The target was phosphoribosyl-AMP cyclohydrolase from Paramagnetospirillum magneticum.

Target sequence: MSAIDSAAVLAKIKFNADGLVPAIAQQHDTGEVLMMAWMNAESVAETLATGRVCYFSRSRGGLWRKGETSGQQQRLKDFLIDCDGDTILLKVDQDGVACHTGRRTCFYTAARPEGLTEVAKVQVSPDELYKK

Starting minibinder sequence: QSQFPMSPEEAIRVVPAIMKVRRQERKLRRENRRAALGGSKKGKAEIAAIEAREDAANPAADAYEEKRLMKHLMGFVAKQNQ

Modelled complex:
């Protein structure tokens, strides 16, 4: 079975001046949007090669292997590049929670006529999520 | 032997692609700097100084990074963090 051609993927992506591209993670079977983060060329290559999502953390200045500490990893199911090449959609299998708050999704604050409303509950407390 | 994900054959193709992206990033930063500063004699002089320093440093830095990436992506990382 042939692996995905990472060099061809990297050539298709339009990285910004900082060598970054935004990436949206979506649960592959429900369509639930989980989070958004940044990737650089190295993190894209690692994601494609391992099947586990790896982001680039601007605040830490390095690769962020999602769930490496908490165990809440994102297994890659599909890797889509938008029409302009400047955004990635990662279809993933996310067991558990994607957000550091312990919520399934980072998109949990809704703007509605009744006001700002939280629409995703804490499922795993941050203490349990990062317990070692 | 490492369980890390990339074969030597894949790394040989992928590392040059990553280095190309890094060179493109530098090109974009130069273009942005020229657009921001290039309208004045003082700004042009500053651009020339910065680019001369980069040109002097980049070949060695790129060679080092290329070797680091090859080791990392081929999964031949020693067990130094055990």
């Amino acid at each position: 079975m042939s692996a995905i051609d990472s060099a061809a993927v990297l050539a298709k992506i339009k990285f910004n001046a900082d060598g970054l591209v935004p990436a949206i993670a979506q649960q592959h079977d429900t369509g639930e949007v989980l989070m958004m983060a940044w990737m650089n060329a190295e993190s894209v290559a690692e994601t494609l090669a391992t099947g586990r999502v790896c982001y680039f953390s601007r605040s830490r200045g390095g690769l962020w292997r999602k769930g490496e500490t908490s165990g809440q990893q994102q297994r890659l199911k599909d890797f889509l590049i938008d029409c302009d090449g400047d955004t990635i959609l990662l279809k993933v299998d996310q067991d558990g929670v994607a957000c550091h708050t312990g919520r399934r999704t980072c998109f949990y604050t809704a703007a509605r006529p009744e006001g700002l409303t939280e629409v995703a509950k804490v499922q795993v407390s941050p203490d349990e999520l990062y317990k070692k | 032997q490492s369980q890390f994900p990339m074969s030597p054959e894949e790394a040989i193709r992928v590392v040059p692609a990553i280095m190309k992206v890094r060179r493109q990033e530098r090109k974009l930063r130069r273009e942005n700097r020229r657009a921001a500063l290039g309208g004045s004699k003082k700004g042009k002089a500053e651009i020339a100084a910065i680019e001369a320093r980069e040109d002097a440093a980049n070949p060695a830095a790129d060679a080092y990074e290329e070797k680091r990436l090859m080791k990392h992506l081929m999964g031949f990382v020693a067990k130094q963090n055990q």

All structures, and all verdicts on whether a mutation strengthened, weakened or maintained binding, were computed rather than measured.

The first candidate carried R68Q, in the binder's second helix, where Arg68 formed a salt bridge with the target's Glu42. The mutation was predicted to be deleterious, so the starting design remained the current lead. The complex could not be modelled reliably, but glutamine is shorter than arginine and uncharged, which made the loss of the charge pair a likely cause.

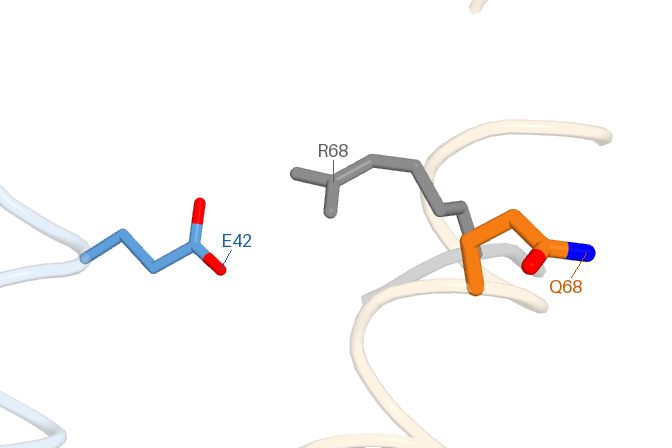
R68Q beside the target's Glu42, with the old side chain in gray, the new one in orange and the target in blue. Throughout, dashed lines are the polar contacts of just the one model drawn; the text counts only contacts that most of the models share.

In the first helix, A17L enlarged a binder alanine that rested against the target's Ala7 and Leu10. This candidate was a poorer predicted binder than the current lead. Its placement was uncertain, though alanine often lets two helices approach closely, and leucine may have needed more room than was available.

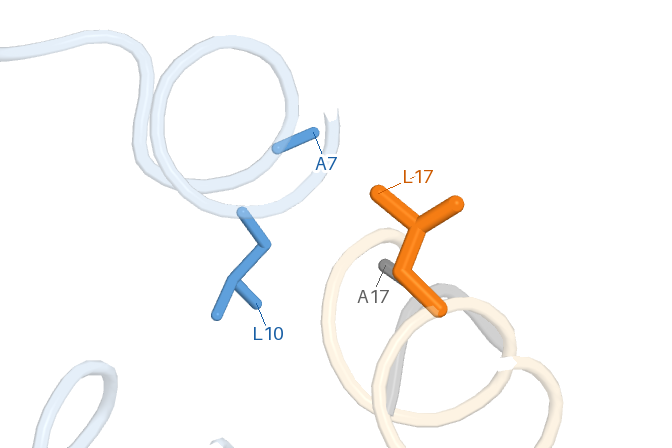
The binder's A17L mutation with target residues Ala7 and Leu10.

Farther along that helix, R29N replaced an arginine that only grazed Ala17 and Asp18 in a target loop. The change was expected to reduce affinity. No dependable binding geometry emerged. Even with so little contact, a long, positive side chain near the acidic Asp18 may have supplied an attraction that asparagine could not.

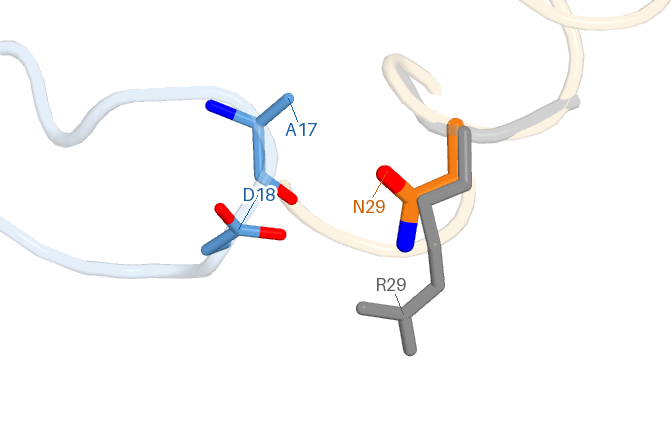
R29N alongside Ala17 and Asp18 of the target.

V21W put tryptophan in place of a first-helix valine that nestled against the target's Phe15 and Ala41. It was predicted to be strongly deleterious. The new contacts could not be assigned with confidence, but the largest amino acid probably overfilled a hydrophobic site suited to a compact, branched one.

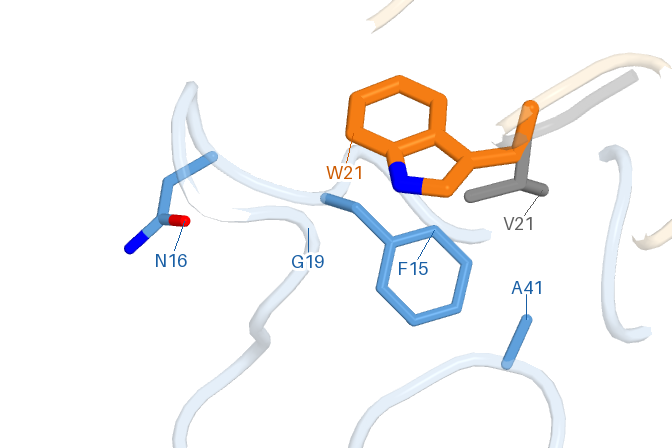
V21W among target residues Phe15, Asn16, Gly19 and Ala41.

With R68F, the binder arginine that paired with the target's Glu42 became phenylalanine. The result was a far poorer predicted binder than the current lead, with no trustworthy model of the complex. Besides removing the salt bridge, the mutation may have set a bulky, nonpolar ring beside a carboxylate that needed water or a polar partner.

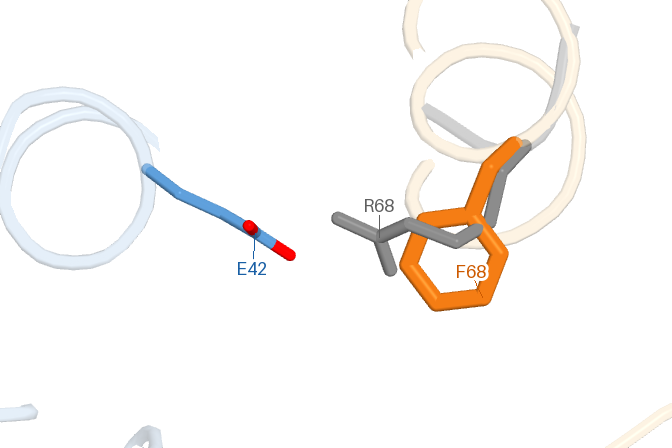
R68F laid onto the earlier design's pose, with the target's Glu42.

R68H exchanged the same salt-bridging arginine for histidine. This was expected to reduce affinity sharply, and the binding geometry was unresolved. Histidine is short and mostly uncharged at neutral pH, so it was probably a poor partner for the target's Glu42. Together, the three substitutions suggested that this position needed arginine's charge, its reach, or both.

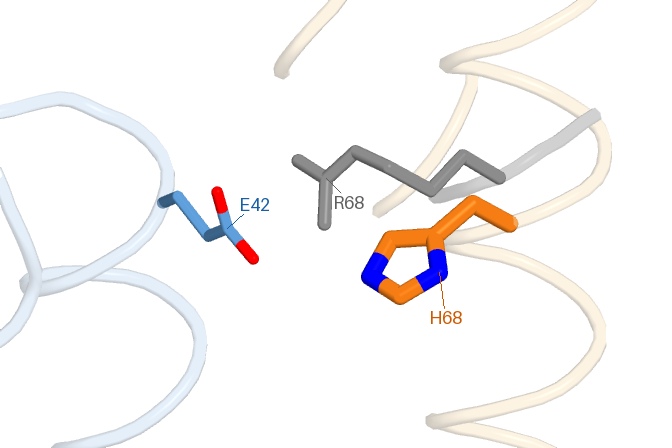
R68H shown with Glu42 of the target.

R29A trimmed away the binder arginine that brushed the target's Ala17 and Asp18. The mutation was predicted to be deleterious, and the starting design stayed in place. There was no reliable structure to inspect, but since asparagine and alanine both fell short, losing arginine seemed a likelier explanation than any peculiarity of its replacements.

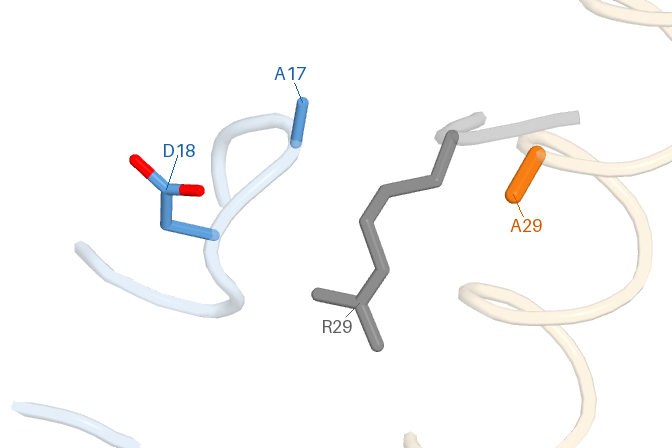
R29A next to target residues Ala17 and Asp18.

One helical turn earlier, E25N altered a binder glutamate that lay against the target's Asp18 and Gly19. It was predicted to be neutral and was not carried forward. Asn25 skimmed the target loop from Phe15 through Gly19, while the binder's Arg29 settled onto the target's Ala17. Removing a negative charge near Asp18 may have offset the looser packing at position 25.

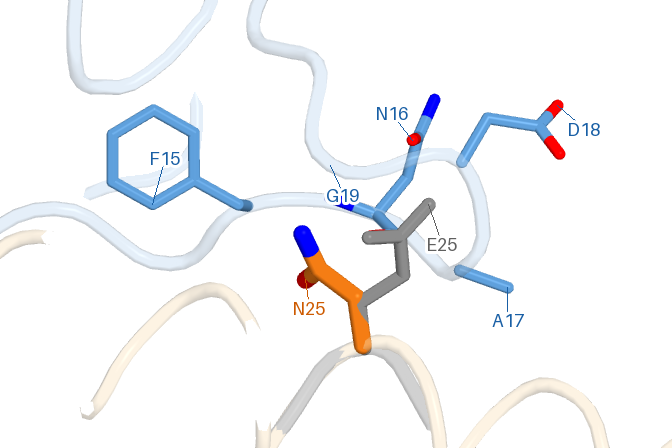
E25N with the target's Phe15, Asn16, Ala17, Asp18 and Gly19.

F4V shrank a phenylalanine in the binder's N-terminal loop that had no consistent contact with the target. This candidate was a poorer predicted binder than the current lead. It could not be positioned with confidence, and the contacts did not explain the loss.

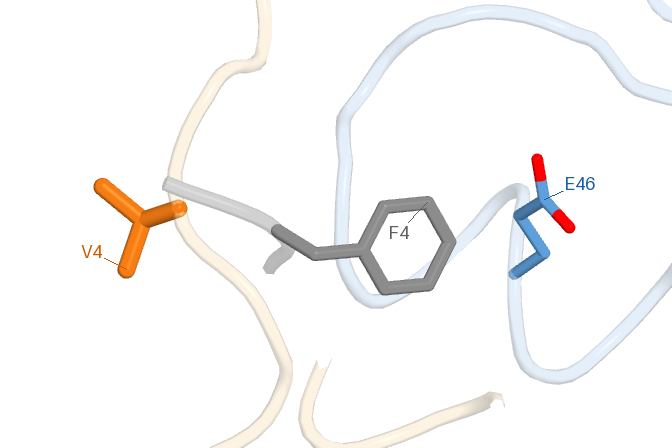
F4V superimposed on the earlier design's pose, with the target's Glu46.

A17F introduced an aromatic ring where the binder's Ala17 met the target's Ala7 and Leu10. Affinity was expected to fall, and the mutation was set aside. As with leucine, no convincing bound arrangement was found. Both results fitted the idea that space here was tight, even for side chains of suitably hydrophobic character.

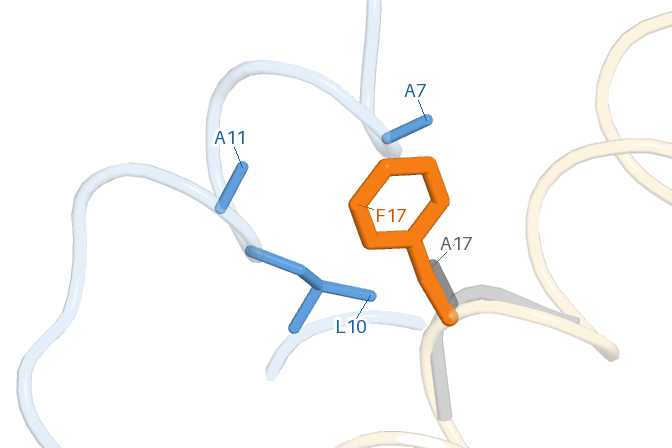
The binder's A17F mutation near target residues Ala7, Leu10 and Ala11.

In the second helix, L73F replaced a leucine that had no lasting contact with the target. The mutation was predicted to be beneficial, and this candidate became the current lead. Phe73 lay across Glu42, Ala45 and Glu46 on a target helix. Its broad ring probably covered the alanine and the nonpolar stems of the glutamates, surface that leucine had left unused.

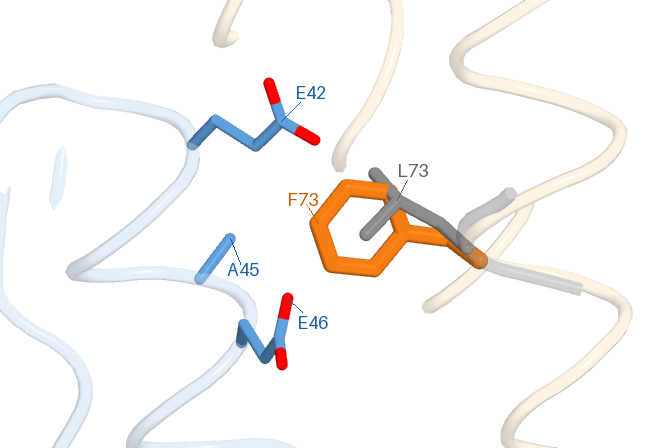
L73F with Glu42, Ala45 and Glu46 of the target.

On that background, F76M changed a nearby second-helix phenylalanine that leaned on the target's Glu46, Ala49 and Thr50. Predicted binding was about the same, so Phe76 was retained. Met76 kept the contacts with Glu46 and Thr50 but lost the one with Ala49. A flexible hydrophobic chain could apparently do much of the ring's job.

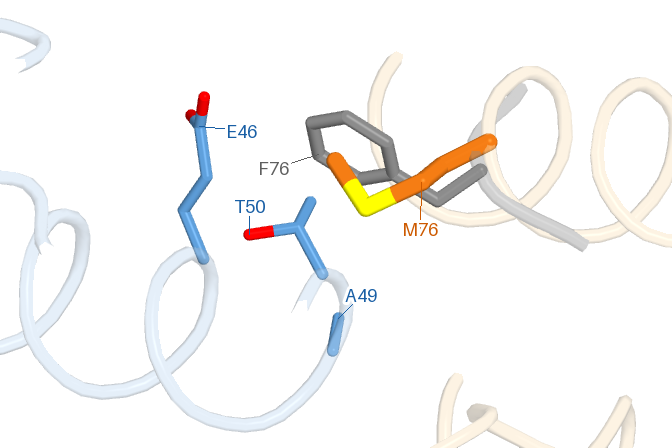
F76M beside target residues Glu46, Ala49 and Thr50.

E25A cut the first-helix glutamate that sat against the target's Asp18 and Gly19 down to alanine. It was expected to enhance affinity and joined L73F in the current lead. Ala25 made only light contact with the target loop from Asn16 through Gly19. Relief of repulsion from Asp18 may have contributed, but asparagine had also removed the charge without a gain, albeit before L73F was present. Alanine's small size and strong preference for helices could have made the difference.

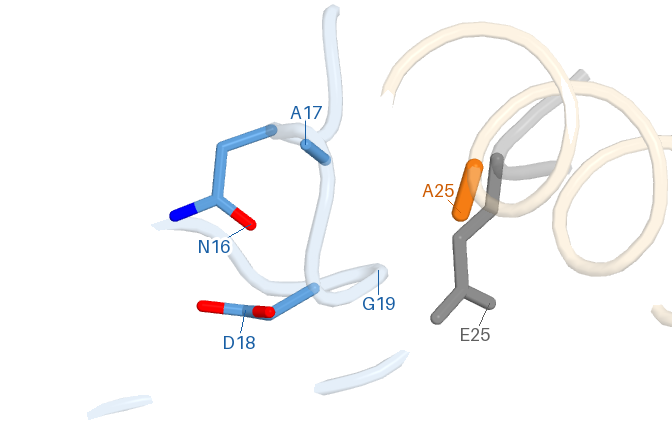
E25A with the target's Asn16, Ala17, Asp18 and Gly19.

L28V shortened a first-helix leucine that touched the target's Ala17. The mutation was predicted to be neutral, leaving the current lead unchanged. Val28 still reached that alanine, suggesting that either aliphatic side chain was adequate. Elsewhere, the binder's Ile18 picked up the target's Glu42 and its Phe73 picked up the target's Ala49, without any clear net benefit.

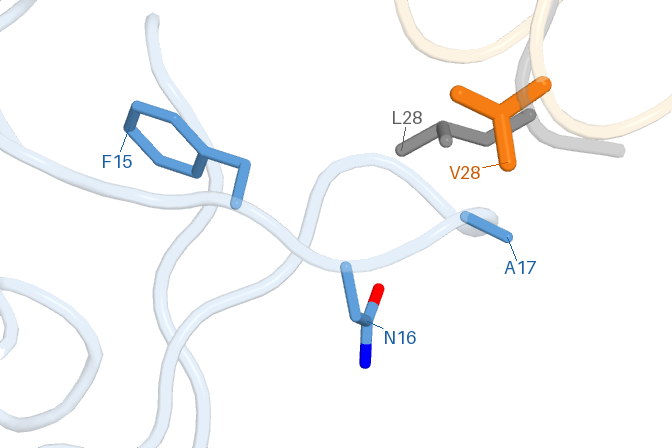
L28V near Phe15, Asn16 and Ala17 of the target.

F4M returned to the binder's N-terminal loop, where Phe4 in the current lead now rested on the target's Ile4 and Leu76. This candidate was a comparable predicted binder and was not adopted. Met4 held on to Ile4 alone. Methionine may have preserved enough hydrophobic reach where valine had not, although the two were tried in different backgrounds.

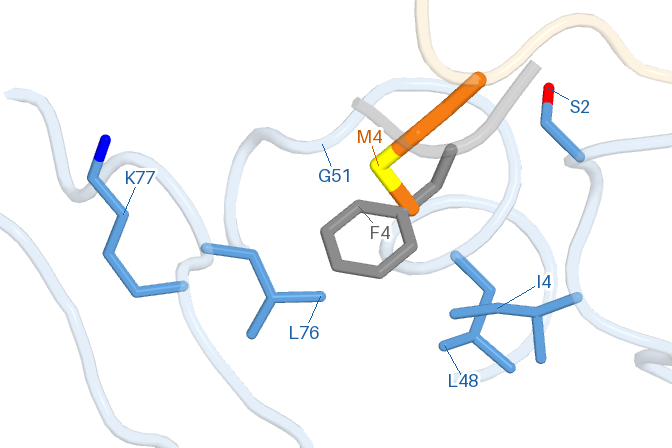
F4M with target residues Ser2, Ile4, Leu48, Gly51, Leu76 and Lys77.

Next door, P5S replaced a loop proline that made glancing contact with the target's Ala3 and Ile4. The change was predicted to be beneficial and entered the current lead alongside L73F and E25A. The backbone of Ser5 formed a hydrogen bond with the backbone of the target's Leu48, and the binder's Phe4 gained contacts with the target's Leu48, Gly51 and Lys77. Proline restricts the backbone and lacks an amide hydrogen, so removing it plausibly let the loop fit more closely, whatever the serine hydroxyl contributed.

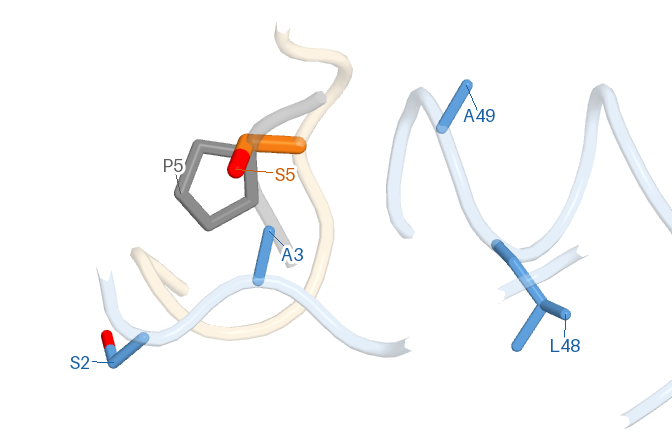
P5S alongside the target's Ser2, Ala3, Leu48 and Ala49.

A25V added bulk to the binder alanine that lightly touched the target loop from Asn16 through Gly19. Affinity was expected to stay about the same, and alanine was kept. Val25 pressed against the target's Ala17 and Gly19, and the binder's Arg29 formed a salt bridge with the target's Asp18. Valine's weaker preference for helices may have cancelled the value of these contacts.

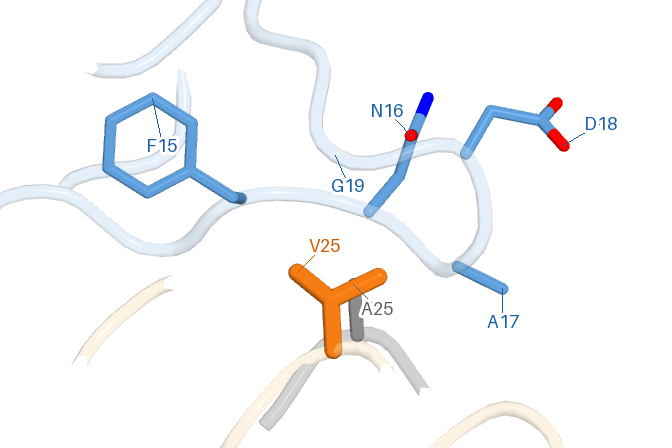
A25V with Phe15, Asn16, Ala17, Asp18 and Gly19 of the target.

The best design in the series combined P5S, E25A and L73F, and it was a far better predicted binder than the starting design, with a confidently modelled interface.

Its sequence was: QSQFSMSPEEAIRVVPAIMKVRRQARKLRRENRRAALGGSKKGKAEIAAIEAREDAANPAADAYEEKRLMKHFMGFVAKQNQ

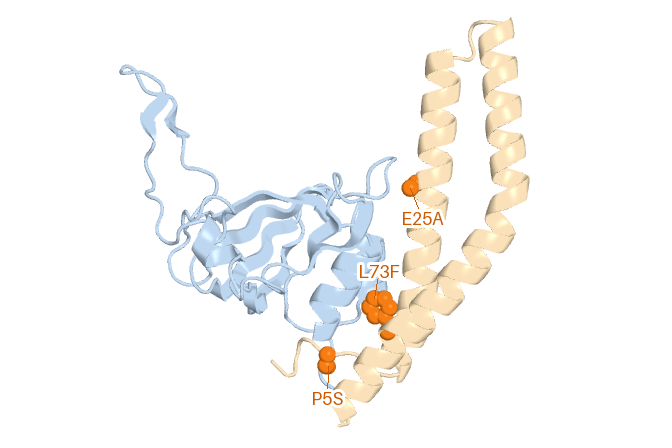
The whole final complex, with the target in pale blue, the binder in pale orange and the side chains that differ from the start as orange spheres.

Along the binder's first helix, the predictions favored compact hydrophobic side chains: Ala17 against the target's Ala7 and Leu10, and Val21 against its Phe15 and Ala41. Facing the target loop around Asp18, they favored alanine or valine at binder position 25, leucine or valine at 28, and arginine at 29. The binder's Val14 and Ile18 also lined this face, though neither was varied.

On the second helix, the predictions favored Arg68 opposite the target's Glu42, phenylalanine at 73 over its Glu42, Ala45 and Glu46, and phenylalanine or methionine at 76. The binder's His72 and Gln80, both untested, added modelled hydrogen bonds to the target's Glu46 and Ala49 backbone, respectively. In the N-terminal loop, the preference was for a large hydrophobic residue at 4, followed by one such as serine whose backbone could pair with the target's Leu48.

The choices to avoid, by these predictions, were bulky residues at binder positions 17 and 21, the loss of arginine at 29 or 68, valine at 4, proline at 5 and glutamate at 25. The heaviest predicted penalties came from tryptophan at 21 and from phenylalanine or histidine at 68.